Client: My target is the catalytic subunit of molybdopterin synthase, an enzyme of molybdenum cofactor biosynthesis, and I have a 92-residue minibinder design.

Target sequence: MSIHVDVTDAVLDPVTALDHCSAPGHGAADLFIGRVRDINLGRQVLAVSYDLHAVLCRNVFSEICAEARQQWGEGIHLWLAHRHGRLEVGEASVIAAASSRHRDESFKACRYLVEQMKHRAPIWKQEHYFDGDSEWVKGHALCGGSGDR

Starting design: MSAEEVVEELRRKGVVILKNVPEAEKKAREILKALKKWAGTNKVRARYSYDKNGRVSAIWYFIESGKGVIAVNHDIARNAIYIFWAPAEQLQ

Here is the predicted structure of the unmutated complex.
Amino acid sequence: MSIHVDVTDAVLDPVTALDHCSAPGHGAADLFIGRVRDINLGRQVLAVSYDLHAVLCRNVFSEICAEARQQWGEGIHLWLAHRHGRLEVGEASVIAAASSRHRDESFKACRYLVEQMKHRAPIWKQEHYFDGDSEWVKGHALCGGSGDR
Amino acid sequence: MSAEEVVEELRRKGVVILKNVPEAEKKAREILKALKKWAGTNKVRARYSYDKNGRVSAIWYFIESGKGVIAVNHDIARNAIYIFWAPAEQLQ
């Protein structure tokens, strides 16, 4: 109940994440929203498609959340969800949230969820530029090129 | 941790994380060999990730079998190996 992880093709709702990340003893909550931007590498972006392995992603997300609880307290609430499929500019691809007794733990836990997901999860993206598509690249790492290229 | 110990830990916990691995490419090959033996298949699919300069930053290996899906992520930039197992019943 304190941990929620998901991968979905549905629109991500930040209100649901914040509702999960609350408790009477929690004086702090933090939310991260990753959204599709309209520019990448100097080129105009129309949309981004995310590909992922759903079962493995949920397992990775669960492990990351368990690690965060070990580091910042077993009572914290955590939410980590990633959307897959084609997303338009402005749509949220990922929501991470944390709540805790005091703000330092929620800042650190929320940051940890985002950073560890970027490094560990099997997520790839393809940019749909105005003038053509990119190759598939790592979804949340710096990239200068495409898959087998 | 030996490749055989990795397989045993993966079977117990569903995940193995190896950080700061000496000779990580060689270690990943040893681990893949042991995982293929356990899974009963020689088929491995690879998917590459690239950094902004076009260099390979990570390699994902997938082994699909009657055991389910096993993934090995060689994170070259961090010199780490992450191994995950989704048993077949989780894929239903």

What does the site look like?

Consultant: It spans helical surface around target V55, L56, N59 and R120, a loop containing A121 and P122, and strands bearing D51 and W124. The binder faces it mainly with its own strands. All structures and binding effects here are computed, with no experimental measurements behind them.

Client: What does R47→S do to the starting template?

Consultant: Binder R47, on strand 2, forms a salt bridge with target D51 and lies against W124. The variant is a much poorer predicted binder. No reliable pose emerges, probably because serine has neither the charge nor the reach for those partners.

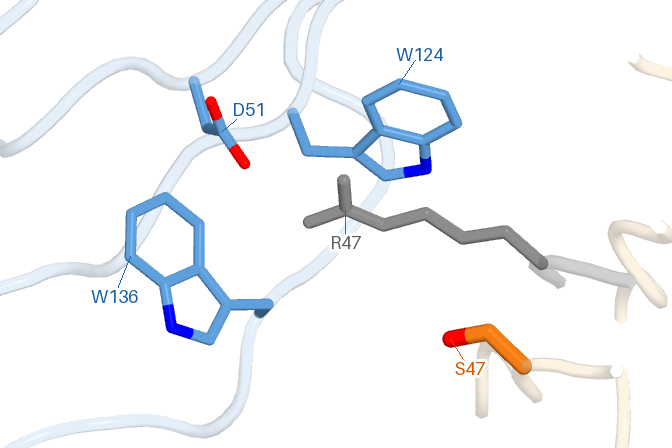
Binder R47→S near target D51, W124 and W136, with the old side chain gray, the new one orange and target residues blue. In every panel, a dashed line is a polar contact in that particular model; the discussion ignores those that don't recur across predictions.

Client: And W60→I?

Consultant: Binder W60, on strand 3, covers target R120, A121, P122 and W124. With isoleucine, the design is a far poorer predicted binder, and its placement is uncertain. A branched aliphatic group likely cannot cover this patch as a flat ring does.

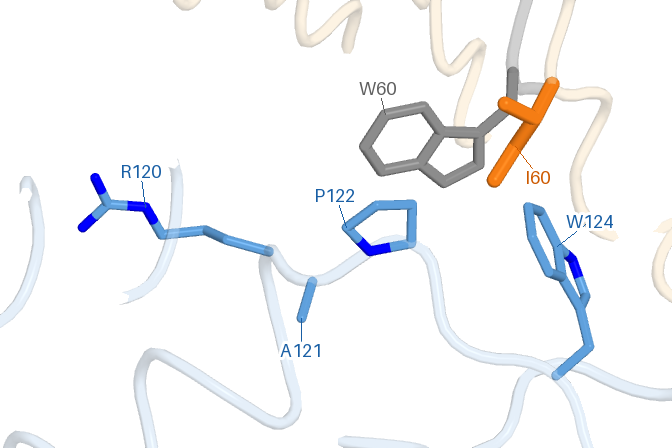
Binder W60→I with target R120, A121, P122 and W124.

Client: What about V69→L?

Consultant: Binder V69 sits on strand 4 against target H53. Predicted binding is about the same, so valine stays. The pose shifts and leucine reaches L56 as well as H53, but the extra contact brings no evident benefit.

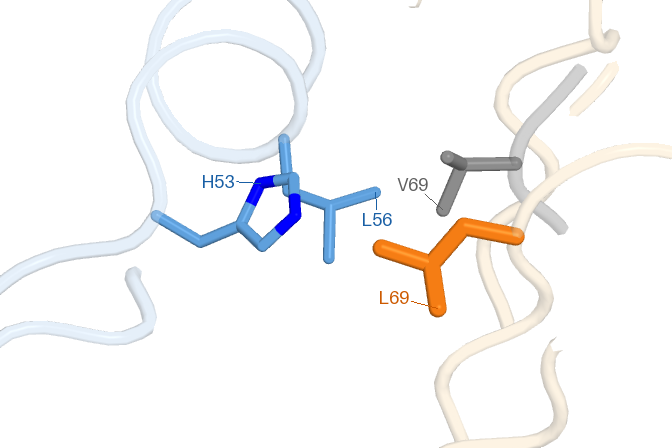
Binder V69→L beside target H53 and L56.

Client: How does D51→W in the binder fare?

Consultant: This loop aspartate, distinct from the target's D51, has no steady target contact. The variant is a comparable predicted binder and is not kept. Tryptophan meets target L142, while the pose moves and binder V69 leaves H53, so gain and loss may cancel.

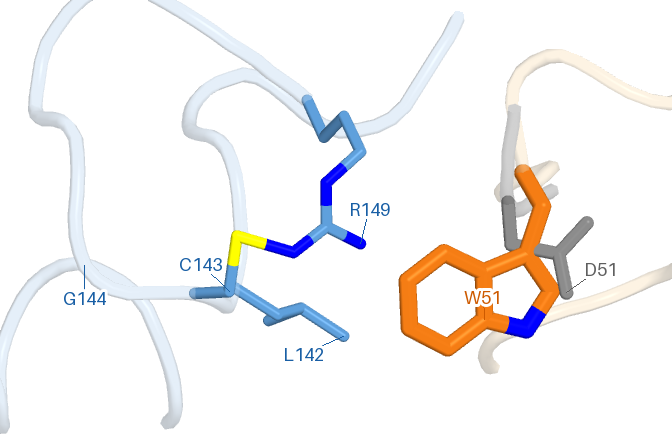
Binder D51→W near target L142, C143, G144 and R149.

Client: And D51→Q at the same position?

Consultant: This replaces the same unengaged aspartate with a neutral amide. Again predicted binding hardly changes, and the template stands. Glutamine finds no steady partner either, suggesting that this position contributes little.

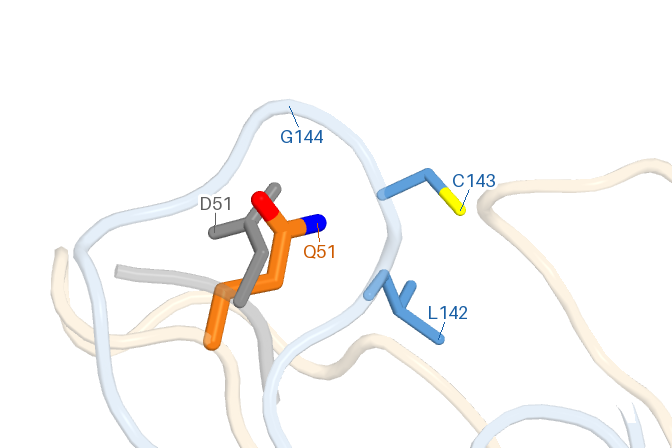
Binder D51→Q near target L142, C143 and G144.

Client: What happens with W60→F?

Consultant: A smaller ring replaces the tryptophan lying over target R120, A121, P122 and W124. This is a much better predicted binder and becomes the template. Phenylalanine keeps those partners in a shifted pose. Binder V15 now touches E63, the Y48 backbone hydrogen-bonds to W124, and N73 bonds to the R120 backbone, although V69 loses H53. The compact ring plausibly lets the neighboring strands settle against the target.

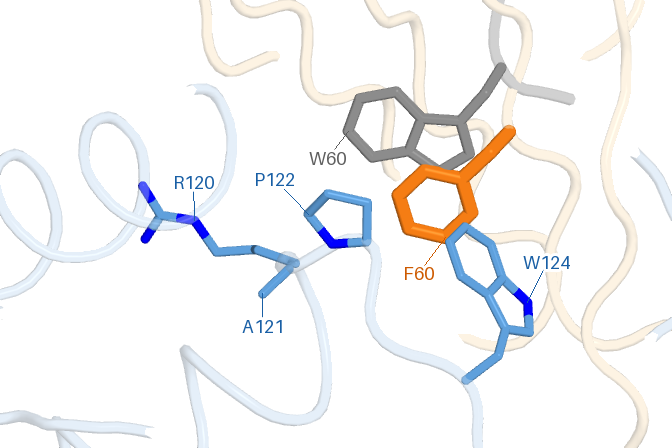
Binder W60→F against target R120, A121, P122 and W124.

Client: With F60 in place, what about R47→Q?

Consultant: Binder R47 still pairs with target D51 and rests on W124. The substitution yields a far poorer predicted binder. Glutamine keeps the W124 contact but has no salt bridge, and the shifted pose loses the bonds from binder Y48 to W124 and N73 to R120, plus F84's contact with L56. Taken with serine, this points to the positive charge as important.

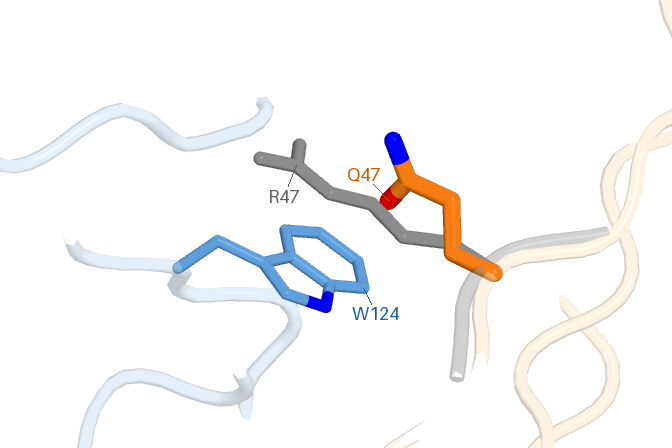
Binder R47→Q beside target W124.

Client: What does A86→G do?

Consultant: Binder A86, on strand 5, nestles against target V55 and L56. Glycine makes it a much poorer predicted binder, without a dependable pose. Removing the methyl group probably sacrifices a snug hydrophobic fit, and glycine may also loosen the strand.

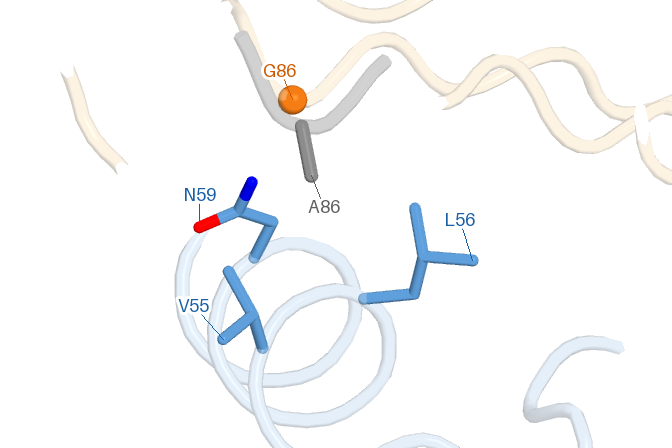
Binder A86→G near target V55, L56 and N59.

Client: And Q90→M?

Consultant: Binder Q90 hydrogen-bonds from a loop to target N59. The result is a markedly poorer predicted binder. Methionine only grazes V55, and as the pose moves, binder Y48, N73 and the W85 backbone lose bonds to W124, R120 and N59, respectively. The glutamine amide seems to anchor this end of the interface.

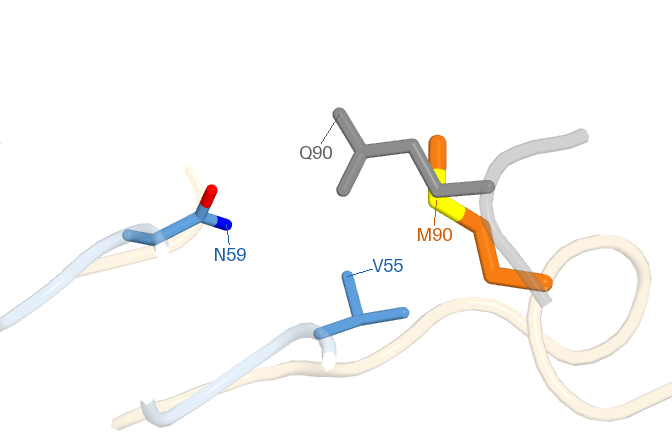
Binder Q90→M with target V55 and N59.

Client: How about N73→Q?

Consultant: Binder N73, on strand 4, hydrogen-bonds to the backbone of target H119 and R120. The variant is a poorer predicted binder. Glutamine retains only the H119 bond. In the altered pose, binder S49 and F60 gain K138 and A71 gains L56, but F84 loses L56 and P122. The longer side chain may fit this stretch of backbone less well.

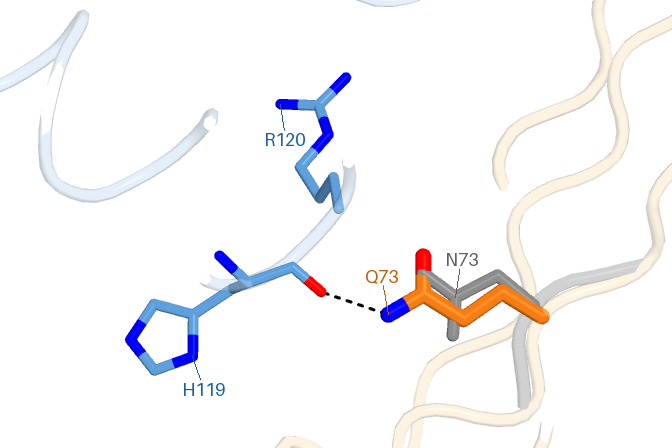
Binder N73→Q beside target H119 and R120.

Client: What is the effect of F62→D?

Consultant: Binder F62, on strand 3, contacts target L56, P122 and W124. Aspartate gives a far poorer predicted binder, with no trustworthy pose. It likely removes hydrophobic packing while placing a charge where shedding water is costly.

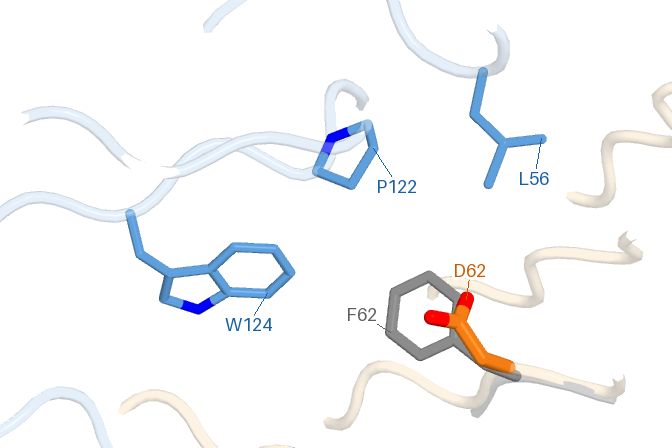
Binder F62→D near target L56, P122 and W124.

Client: And F60→K?

Consultant: The binder's ring here covers target R120 through P122, along with W124. The lysine variant is a much poorer predicted binder and cannot be placed with confidence. A flexible, charged chain is presumably a poor match for this largely nonpolar patch, especially beside R120.

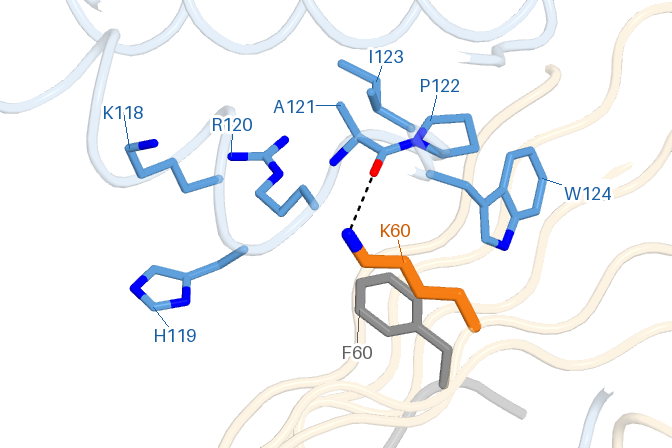
Binder F60→K with target K118, H119, R120, A121, P122, I123 and W124.

Client: What about F84→Y?

Consultant: Binder F84, on strand 5, rests against target L56, V60 and P122. Tyrosine makes a better predicted binder and joins F60 in the template. It lies against N59, V60 and E63 and hydrogen-bonds to R120. The pose shifts, bringing binder S49 and F60 to K138 and V69 to H53, while the Y48 bond to W124, N73 bond to R120 and R78 bond to H119 disappear. The hydroxyl probably suits this border between nonpolar and charged surface.

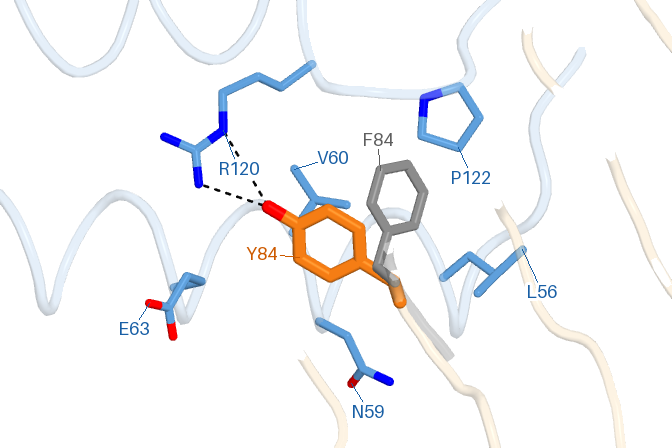
Binder F84→Y among target L56, N59, V60, E63, R120 and P122.

Client: How does S49→K fare?

Consultant: Binder S49, on strand 2, touches target K138 in this template. The variant is a better predicted binder, so K49 is carried forward too. Lysine hydrogen-bonds to the backbone of A121 and I123 and lies along W124. With the accompanying shift, binder Y48 regains its bond to W124, though F60 leaves K138 and W85 loses its bond to N59. Lysine's length likely lets its amino group reach backbone carbonyls while its carbon chain covers the ring.

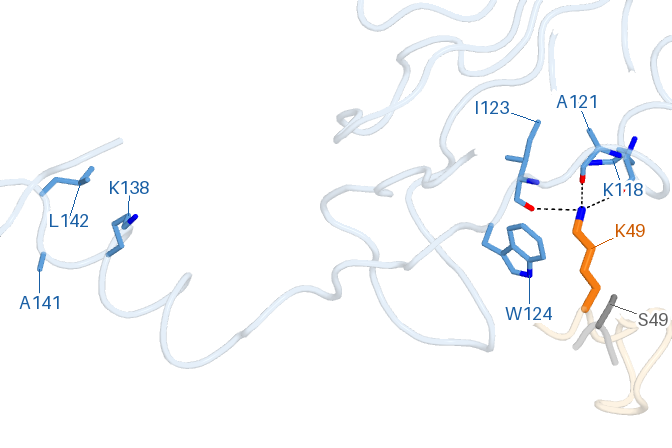
Binder S49→K with target K118, A121, I123, W124, K138, A141 and L142.

Client: And A86→R?

Consultant: The binder's alanine still fits against target V55 and L56. With arginine, the design is a far poorer predicted binder. It keeps V55 and bonds to N59, and binder R78 regains its H119 bond, but the L56 contact goes. Binder F60, F62 and Y84 also lose R120, P122 and N59, respectively, suggesting that the bulk disturbs packing across the sheet.

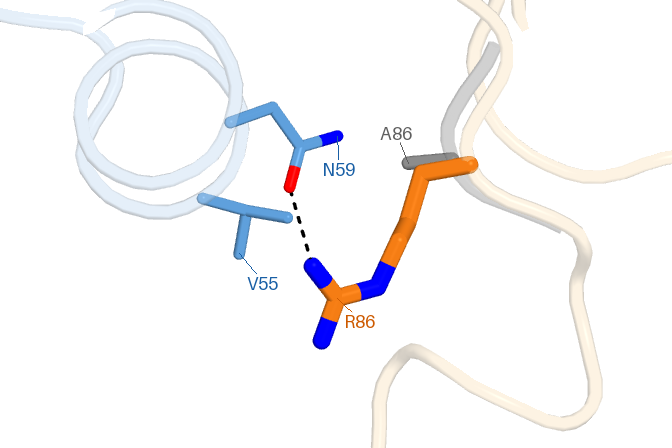
Binder A86→R beside target V55 and N59.

Client: What does F60→I do in this template?

Consultant: Binder F60 spans target R120, A121, P122 and W124. This variant is a poorer predicted binder. Isoleucine reaches only P122 and W124, although binder N73 recovers its bond to the R120 backbone. As when it replaces tryptophan, it appears to cover too little of the patch.

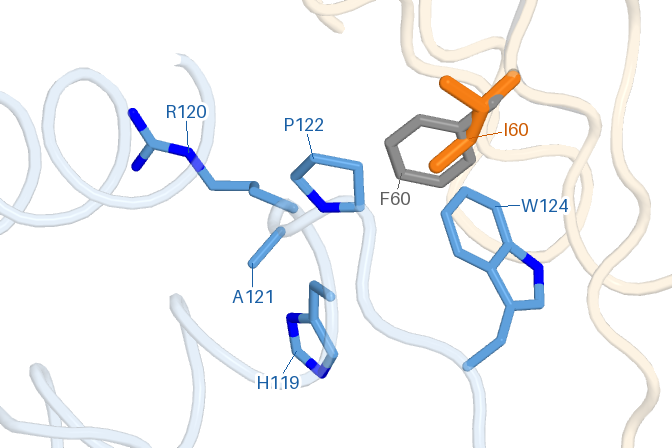
Binder F60→I near target H119, R120, A121, P122 and W124.

Client: What about I17→L?

Consultant: Binder I17, on strand 1, leans on target E63. It is neither a better nor a poorer predicted binder to any clear degree, so isoleucine remains. Leucine just brushes E63, E67 and R120, while binder R78 gains its H119 bond and Y84 loses N59. This edge of the interface seems to accept either shape.

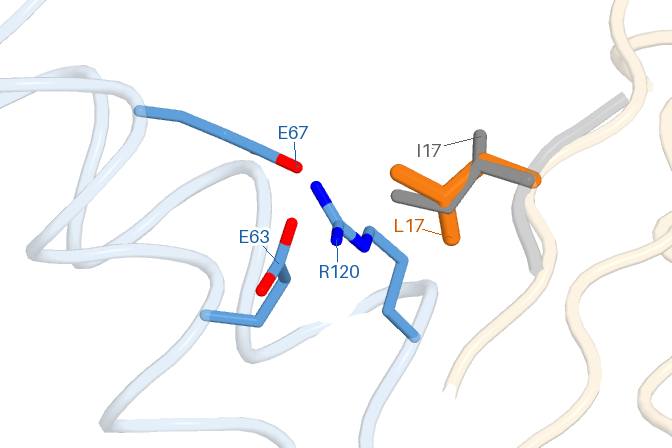
Binder I17→L near target E63, E67 and R120.

Client: And A86→N?

Consultant: An amide replaces the binder methyl group facing target V55 and L56. The outcome is a much poorer predicted binder. Asparagine bonds to N59 but gives up both hydrophobic contacts. Binder Q90 loses its own N59 bond and N73 its H119 bond, despite F62 gaining H53 and R78 bonding to H119. With glycine and arginine, this suggests a spot that needs a small nonpolar group.

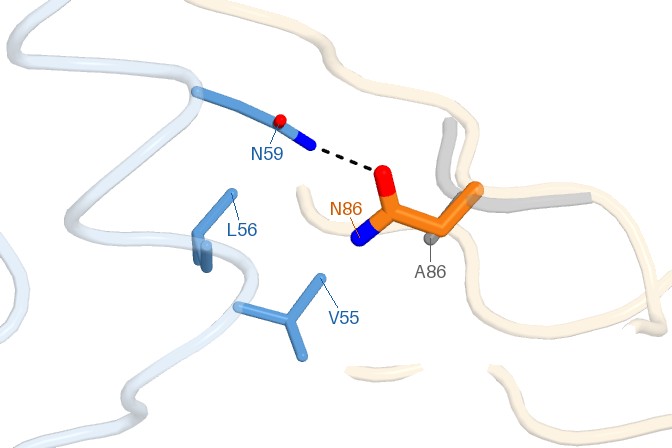
Binder A86→N with target V55, L56 and N59.

Client: Which design comes out best overall?

Consultant: The template carrying W60→F, F84→Y and S49→K. It is a far better predicted binder than the starting design, and its interface is modelled with confidence.

Final design: MSAEEVVEELRRKGVVILKNVPEAEKKAREILKALKKWAGTNKVRARYKYDKNGRVSAIFYFIESGKGVIAVNHDIARNAIYIYWAPAEQLQ

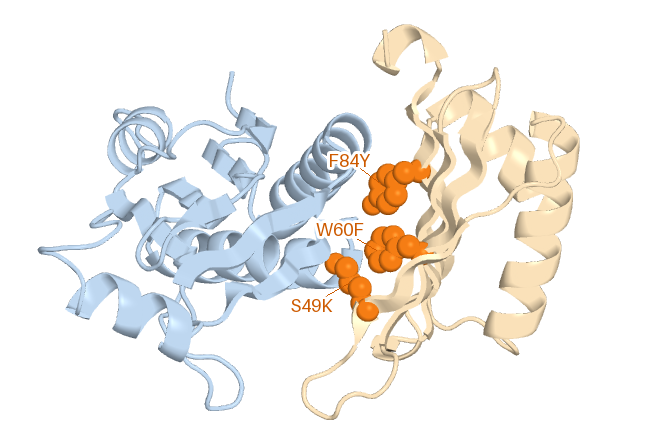
The whole final complex, with the target pale blue, the binder pale orange and side chains that differ from the start as orange spheres.

Client: So what does this target want from a binder?

Consultant: The predictions favor an aromatic center surrounded by well-placed polar groups. At binder position 60, phenylalanine suits the target patch from R120 to W124 best of the residues tried, and F62 extends that packing to L56. Position 86 favors alanine against V55 and L56, while position 84 favors tyrosine, which touches V60 and bonds to R120.

Around that center, they favor binder R47 for the salt bridge to target D51, K49 for the backbone of A121 and I123, N73 for the H119 backbone, and Q90 for N59. Binder positions 17, 51 and 69 tolerate the substitutions tried without gaining from them.

They argue against putting lysine or isoleucine at 60 or aspartate at 62, removing the charge at 47, lengthening 73, replacing the amide at 90 with a nonpolar chain, and either shrinking or enlarging 86. A new hydrogen bond is not expected to help when it displaces the packing that holds the binder in place.